The target is a thioesterase from Crenobacter cavernae, or possibly one domain of it. Its binding site is an exposed strand edge flanked by loops and hydrophobic patches.

The target sequence is MRPTCAHEARPRFLESPGYTELAAEGVGIIMTDTAAQYRAEAFHGDALTFELALADFHKYGFDLLYQEVDDKRGVEVARLKTGIVCFDYTRRKIARLPEGFARRFEQEQGGQV

The starting minibinder, 78 residues long, is GYFLRLAEDLRREMNRTARRAVDAVRDAGGEASVRMTMIVVDPNGRVYPPSEVEEVLARDRGTTVIMKQNFTLRPAPQ

Backbone model:
């Protein structure tokens, strides 16, 4: 039995290493914008691979790029971009992205000579 | 369909994080609000009228959903 139906429609952003590390550093987040694009039909019961990347880092946050691929067909089902901005719940204000955060996750983006 | 559930879950999560931030400002005596705007665009670049959005999303018709949170944050008077 696969727990796919309940999880397939749920964004996995909260399970990402980036979100987990921000939470451990006491930094909250706000999702400021999302563009979600339907690319192909999804068939219930098929395994979907969820690919996540953090990109376009700036003073206050980054973009979360999210892709869903149907493994069996090898096709992109959906593509998403969500803007993330850090929030300081003690000072009640938008917060700077923690120093060193971007370097840590830029290495996960690959791309070496 | 699958895309409708994805869009609803995204909307819910966006609203949850926005509400938490707004509540934090308000709990400290500040004024805060957030307004979400959402549009749905078909593959030909046409924006669906608001009255059709629920039906379009239910059909999983190759669409793009754009959601944006517009915040107003005002600290408490000193």
């Amino acid at each position: 039995m696969r727990p796919t139906c309940a999880h397939e429609a749920r964004p996995r952003f909260l399970e990402s290493p980036g979100y987990t590390e921000l939470a451990a550093e006491g930094v909250g987040i706000i999702m400021t914008d999302t563009a979600a694009q339907y690319r192909a039909e999804a068939f219930h019961g098929d395994a979907l691979t969820f690919e996540l990347a953090l990109a376009d880092f700036h003073k206050y946050g980054f973009d979360l790029l999210y892709q869903e691929v149907d493994d069996k067909r090898g096709v992109e089902v959906a593509r998403l971009k969500t803007g993330i901005v850090c929030f300081d719940y003690t000072r009640r204000k938008i917060a700077r992205l923690p120093e060193g955060f971007a370097r840590r996750f830029e290495q996960e983006q690959g791309g070496q000579v | 369909g699958y895309f409708l559930r994805l869009a609803e879950d995204l909307r819910r999560e966006m609203n949850r994080t926005a509400r938490r931030a707004v509540d934090a400002v308000r709990d400290a005596g500040g004024e805060a609000s957030v307004r979400m705007t959402m549009i749905v665009v078909d593959p030909n670049g046409r924006v669906y009228p608001p009255s059709e959005v629920e039906e379009v999303l239910a059909r999983d018709r190759g669409t793009t959903v754009i959601m944006k949170q517009n915040f107003t944050l005002r600290p408490a008077p000193q």

The binder's third strand pairs with target residues T32 to Y38, and its first helix lies alongside. Every structure here, and every verdict on whether binding rises, falls or holds, is computed rather than measured. Each mutant is built on the running best, initially the starting design, and all swaps are in the binder.

G62, in the third strand, only grazes target Y38. Is it true that G62->A would impair recognition of the target? Not true; predicted recognition stays steady, and the running best stands. Alanine brushes target Y38 and R39, probably too lightly to matter.

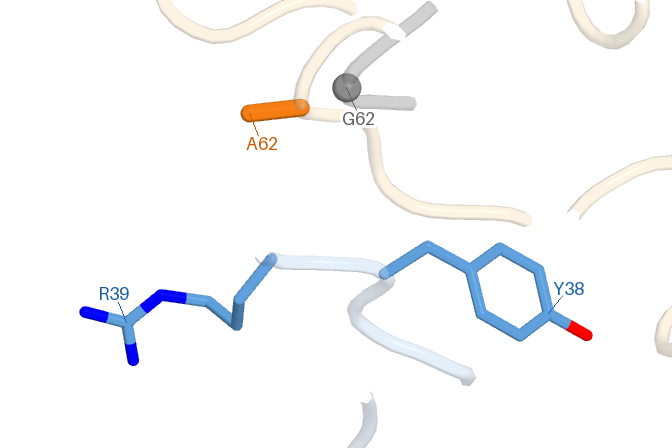
G62->A beside target Y38 and R39, with the old side chain gray, the new one orange and target residues blue. Only one of the repeated predictions is pictured each time, with dashes for its possible hydrogen bonds; the text goes by what most predictions agree on, which may be fewer bonds.

In the first helix, F3 rests on target A36, Q37 and Y38, while A24 meets target Y89 and hydrogen-bonds through its backbone to R92. Strand residue F71 covers target I30. Does the mutant with F3->R, A24->L and F71->V bind more tightly than the running best? No, it is predicted to bind far less tightly. Arginine holds only target Y38, leucine touches Y89 and R92 without the hydrogen bond, and valine scarcely reaches I30. Lost aromatic packing is a plausible cause, though no swap is isolated.

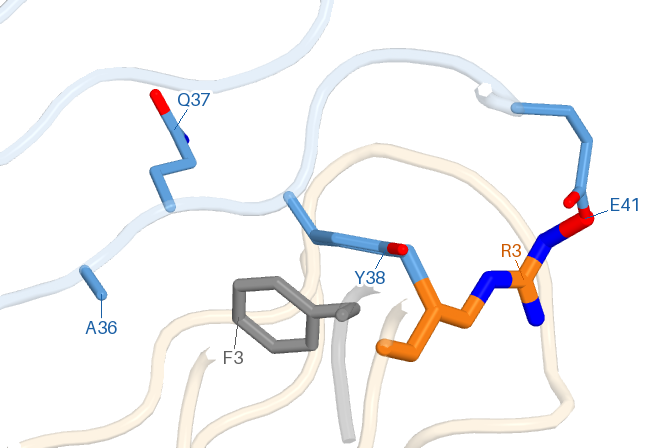
F3->R near target A36, Q37 and Y38.

Helix residue L10 contacts target P11 and L80, helix residue A21 contacts I30 and F87, and strand residue I66 skims T34 and A35. What consequence do L10->V, A21->D and I66->V have for binding? Essentially none is predicted. V10 shifts to target F13 and T34, D21 hydrogen-bonds to Y89, and V66 skims T34. New contacts may offset lost ones.

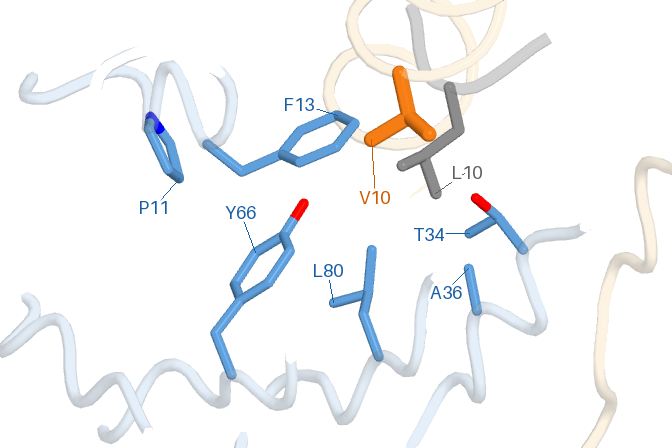
L10->V among target P11, F13, T34 and L80.

Strand residue G62 still makes only glancing contact with target Y38. What is G62->N likely to do to binding? Likely enhance it, and this mutant becomes the running best. The contacts do not explain why: asparagine also just grazes Y38, binder T17 loses target I29, and binder D60 approaches the like charge of target E41.

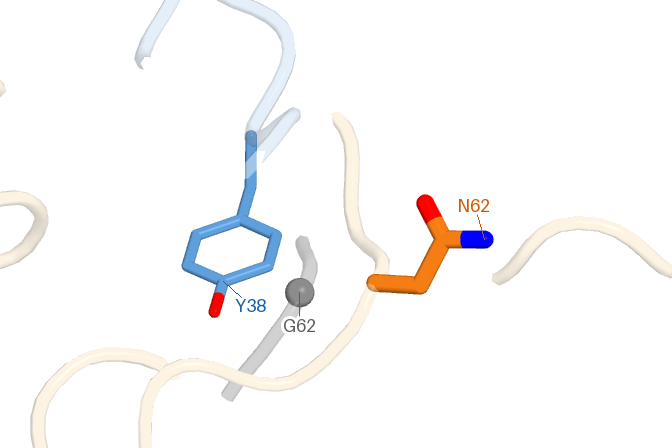
G62->N next to target Y38.

Farther along that strand, L73 leans on target I94. Is L73->E harmful or helpful to the complex? Very harmful, by prediction, so it is dropped. Glutamate lies against target K93 and hydrogen-bonds to the I94 backbone. That apparently cannot repay losing a hydrophobic contact and bringing a charge to this patch.

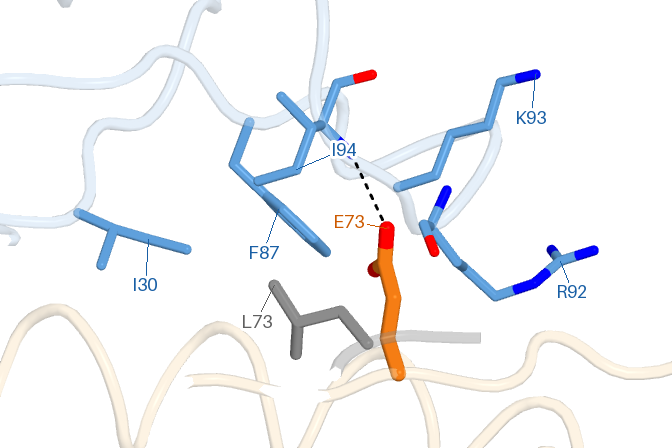
L73->E near target F87, K93 and I94.

Along the first helix, E13 touches target M31, T17 hydrogen-bonds to the M31 backbone, and R20 lies on target Y89. Would E13->M, T17->G and R20->K impair recognition? Yes, predicted recognition suffers greatly. Methionine and lysine keep the old partners, but glycine loses the hydrogen bond and merely brushes target I30 and Y89. Since glycine also tends to loosen helices, it is the chief suspect, though untested alone.

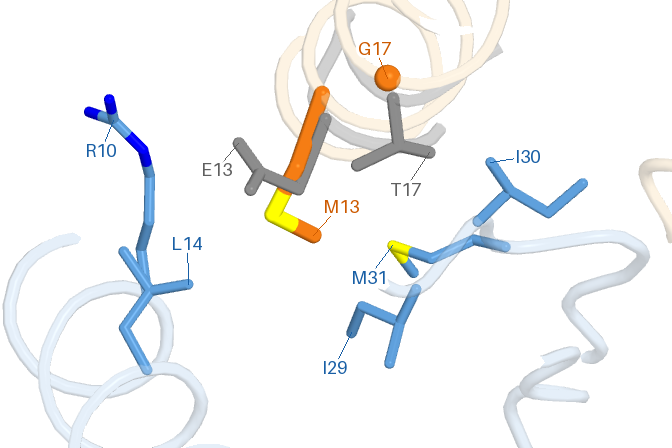
E13->M and T17->G near target I29, I30 and M31.

Helix residue A7 has no lasting target contact. Loop residue D60 touches and hydrogen-bonds to target Y38 but sits near negative E41, and strand residue K68 skims target T32 and D33. Does the mutant with A7->L, D60->Y and K68->R bind more tightly than the running best? Yes, more tightly in the prediction, and all three swaps are carried forward. Leucine grazes target A36, tyrosine grazes Y38, and arginine settles against D33. Removing a repulsion and improving the fit at acidic D33 may both help, but the credit cannot be divided.

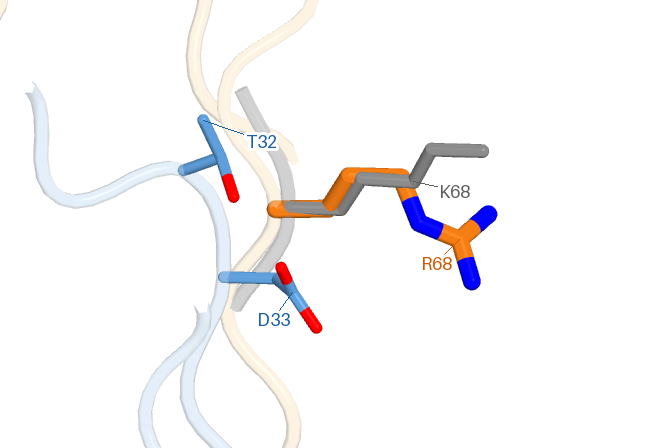
K68->R beside target T32 and D33.

Helix residue T17 now touches target I30 and hydrogen-bonds to the M31 backbone. What consequence does T17->H have for binding? None; modelled binding is about unchanged. Histidine contacts target I29 and M31 and bonds to the I29 backbone instead, apparently an even trade.

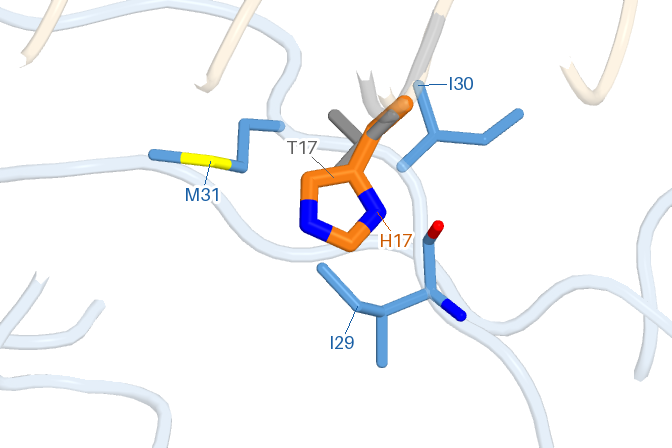
T17->H against target I29, I30 and M31.

Strand residue Q69 sits against target T32, their backbones paired. What is Q69->N likely to do to binding? Likely nothing. Asparagine keeps both interactions and adds a hydrogen bond to the target M31 backbone. The pairing, which survives the shortening, probably matters most.

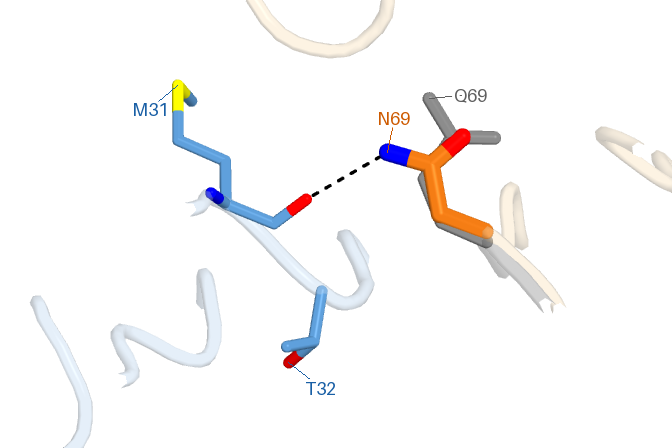
Q69->N beside target M31 and T32.

On the same strand, T64 contacts target A35. Is T64->L harmful or helpful? Neither; it is predicted to be roughly neutral. Leucine also reaches target Q37, but binder I66 loses A35, perhaps cancelling the gain.

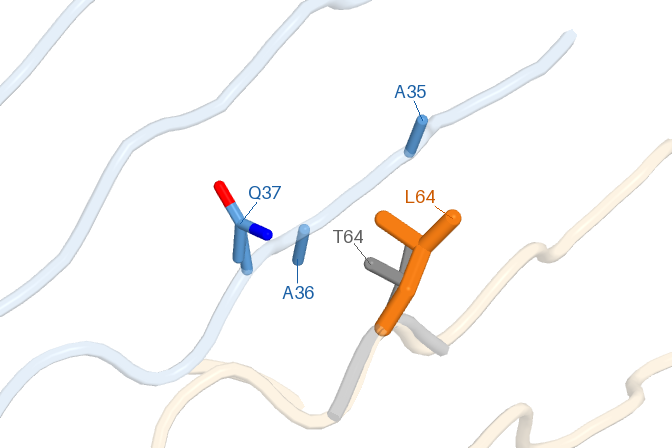
T64->L over target A35, A36 and Q37.

Helix residue T17 engages target I30 and M31, while strand residues T64 and F71 rest on target A35 and I30 respectively. Is it true that T17->H, T64->I and F71->L would impair recognition? Not true; computed recognition holds steady. Histidine again bonds to the target I29 backbone, isoleucine moves to Q37, and leucine still covers I30. An aromatic ring therefore seems unnecessary at binder position 71.

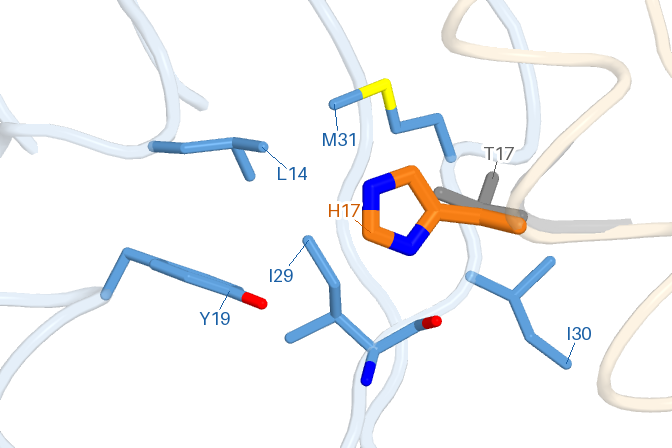
T17->H near target L14, I29, I30 and M31.

Late in the first helix, D27 hardly reaches target R92. Does the D27->E mutant bind more tightly than the running best? No, about as tightly in the model. The longer glutamate forms a salt bridge with R92, but such pairs often gain little when water competes for both charges.

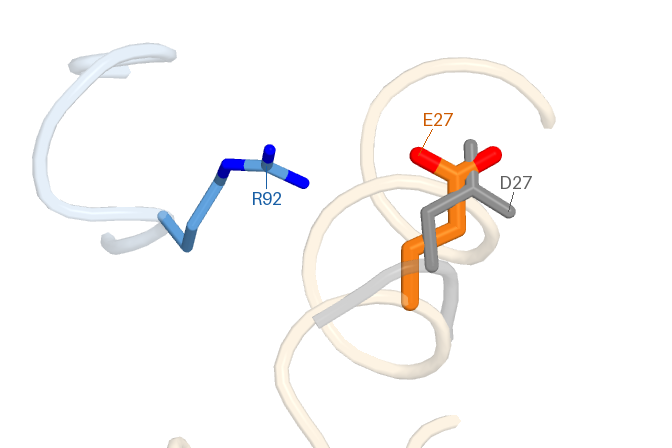
D27->E facing target R92.

In that helix, F3 spans target A36 to Y38 and A78, D9 grazes target H7, and A24 meets target F87 and Y89 while bonding to R92. What consequence do F3->G, D9->V and A24->W have for binding? Predicted binding becomes much weaker. The binder cannot be placed reliably, so its new contacts are unknown. Removing the ring at position 3 or crowding position 24 could be responsible.

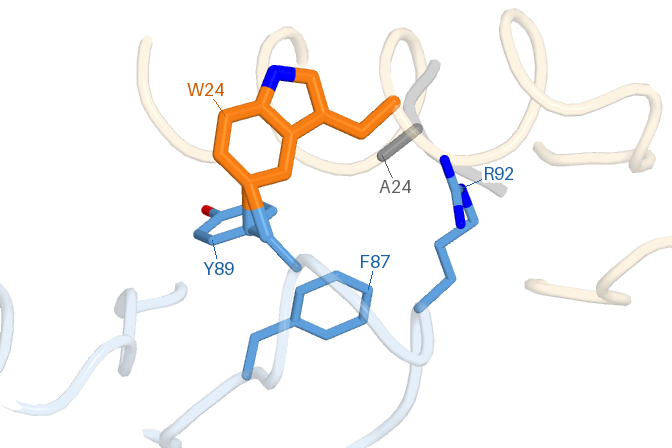
A24->W with target F87, Y89 and R92.

Helix residue D9 skims target H7, and nearby E13 touches target M31 and forms a salt bridge with R10. Strand residue N62 now hydrogen-bonds to target Q37, Y38 and R39. What are D9->S, E13->M and N62->G likely to do to binding? Likely nothing, so the running best keeps N62. Serine bonds to the target A6 backbone, methionine contacts R10, L14 and M31, and glycine retains the backbone bonds to Q37 and Y38. Asparagine seems dispensable in this setting, and E13->M looks less likely to have caused the earlier loss.

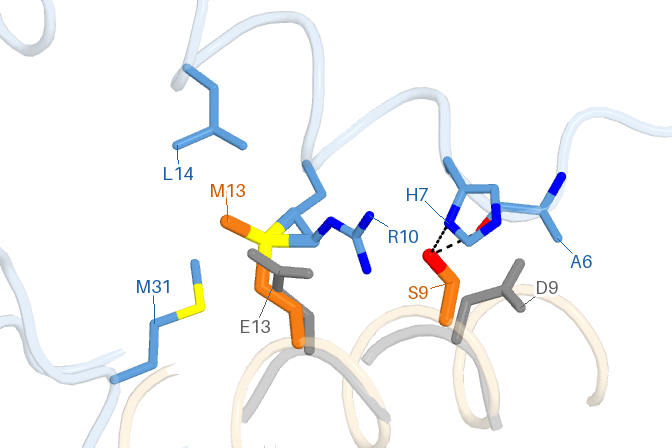
E13->M and D9->S near target A6, R10, L14 and M31.

Loop residue R61 lies on target A40, and strand residues I66 and F71 lie on target A35 and I30 respectively. Are R61->Y, I66->V and F71->M harmful or helpful? Neither, according to the prediction. Tyrosine contacts target Y38 and A40, valine only skims T34 and A35, and methionine maintains the I30 contact. Flexible methionine appears to be an adequate hydrophobic substitute.

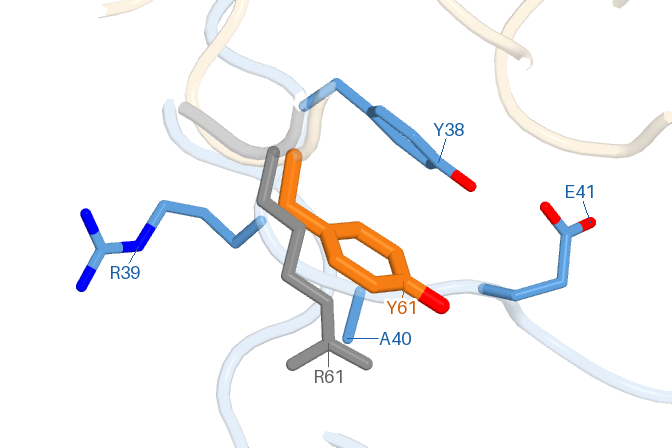
R61->Y beside target Y38, R39 and A40.

In the first helix, R5 brushes target H7 and L10 meets target L80; in the second, L57 rests on target Y38. Would R5->K, L10->V and L57->R impair recognition? No, predicted recognition stays level. Lysine still brushes H7, valine moves to target T34, and arginine keeps Y38 while forming a salt bridge with target E41. That bridge may balance the lost L80 contact.

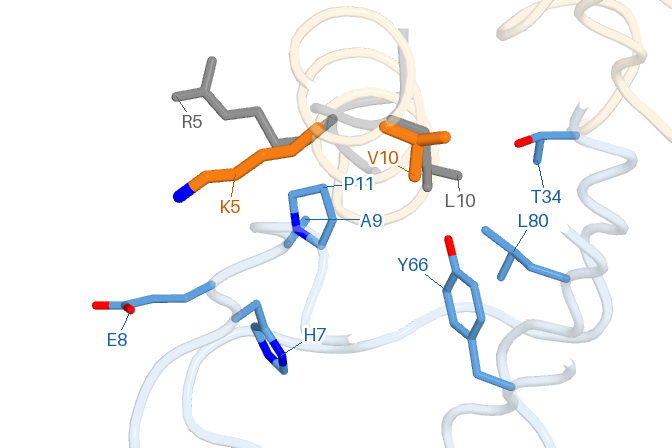
L10->V and R5->K near target H7, T34 and L80.

Within the first helix, Y2 nestles among target A42, L48 and V77 and hydrogen-bonds to E68. D9 grazes target H7, and A21 contacts target I30, F87 and Y89. Does the mutant with Y2->P, D9->P and A21->F bind more tightly than the running best? No, far less tightly by computation. P2 retains only target A42, P9 meets A9 and R10, and F21 keeps the alanine's partners. Binder L6 and L10 both leave target L80. Losing the tyrosine and distorting the helix with proline are both plausible causes.

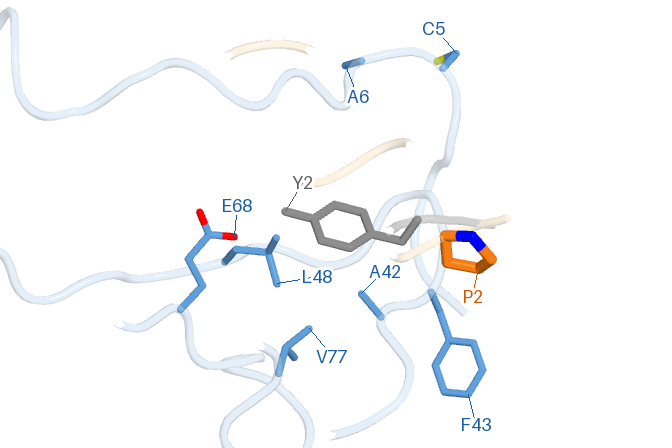
Y2->P near target A42, L48, E68 and V77.

Helix residue R20 lies against target Y89. What consequence does R20->P have for binding? Predicted binding becomes stronger, and this mutant is the new running best. Proline still contacts Y89, while binder D9 gains salt bridges to target R10 and R12, and binder Y2 gains a backbone hydrogen bond to target E41. Proline usually disrupts helices, but here it may shift this one into a better fit.

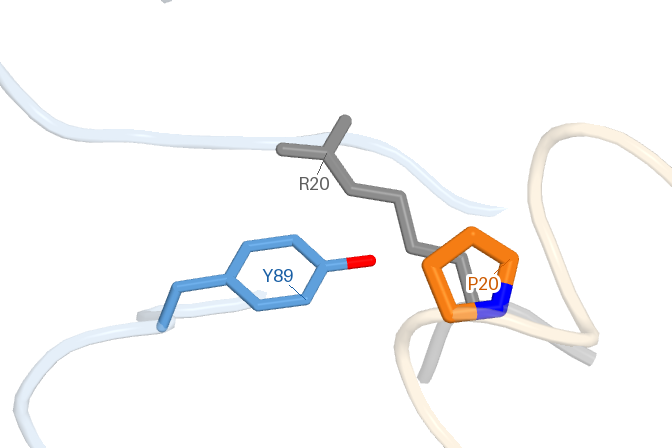
R20->P against target Y89.

That mutant is the best overall and is predicted to bind far better than the start, with a confidently modelled interface. It carries A7->L, R20->P, D60->Y, G62->N and K68->R.

Its sequence is GYFLRLLEDLRREMNRTARPAVDAVRDAGGEASVRMTMIVVDPNGRVYPPSEVEEVLARYRNTTVIMRQNFTLRPAPQ

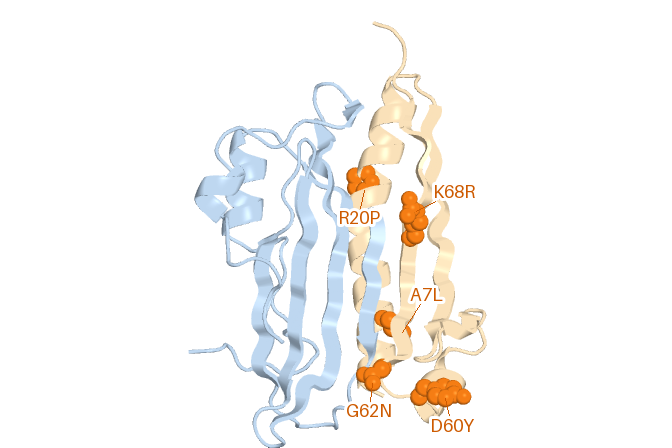
The whole final complex, with the target pale blue, the binder pale orange and side chains that differ from the start as orange spheres.

For this target, the predictions favor a binder strand whose positions 62, 63, 65, 67 and 69 pair with the backbone from target Y38 to T32. They favor a hydrophobic residue at binder position 71 over target I30, where phenylalanine, leucine and methionine all serve, and leucine rather than glutamate at 73.

On the helix, they favor keeping Y2 by target L48 and E68, F3 over target A36 to Y38, and a small residue at 24, though these were only changed alongside other swaps. Position 17 suits threonine or histidine, which can bond to the target backbone, and position 20 suits proline against target Y89. Asparagine at 62 helps in one setting, and L7, Y60 and R68 help as a set.

The predictions argue against stripping away the helix's aromatic residues, placing glycine at 17 or proline at 2 and 9, or putting an acid beside target I94, with only the last shown by a lone swap. An extra hydrogen bond or salt bridge at the rim often brings no predicted gain.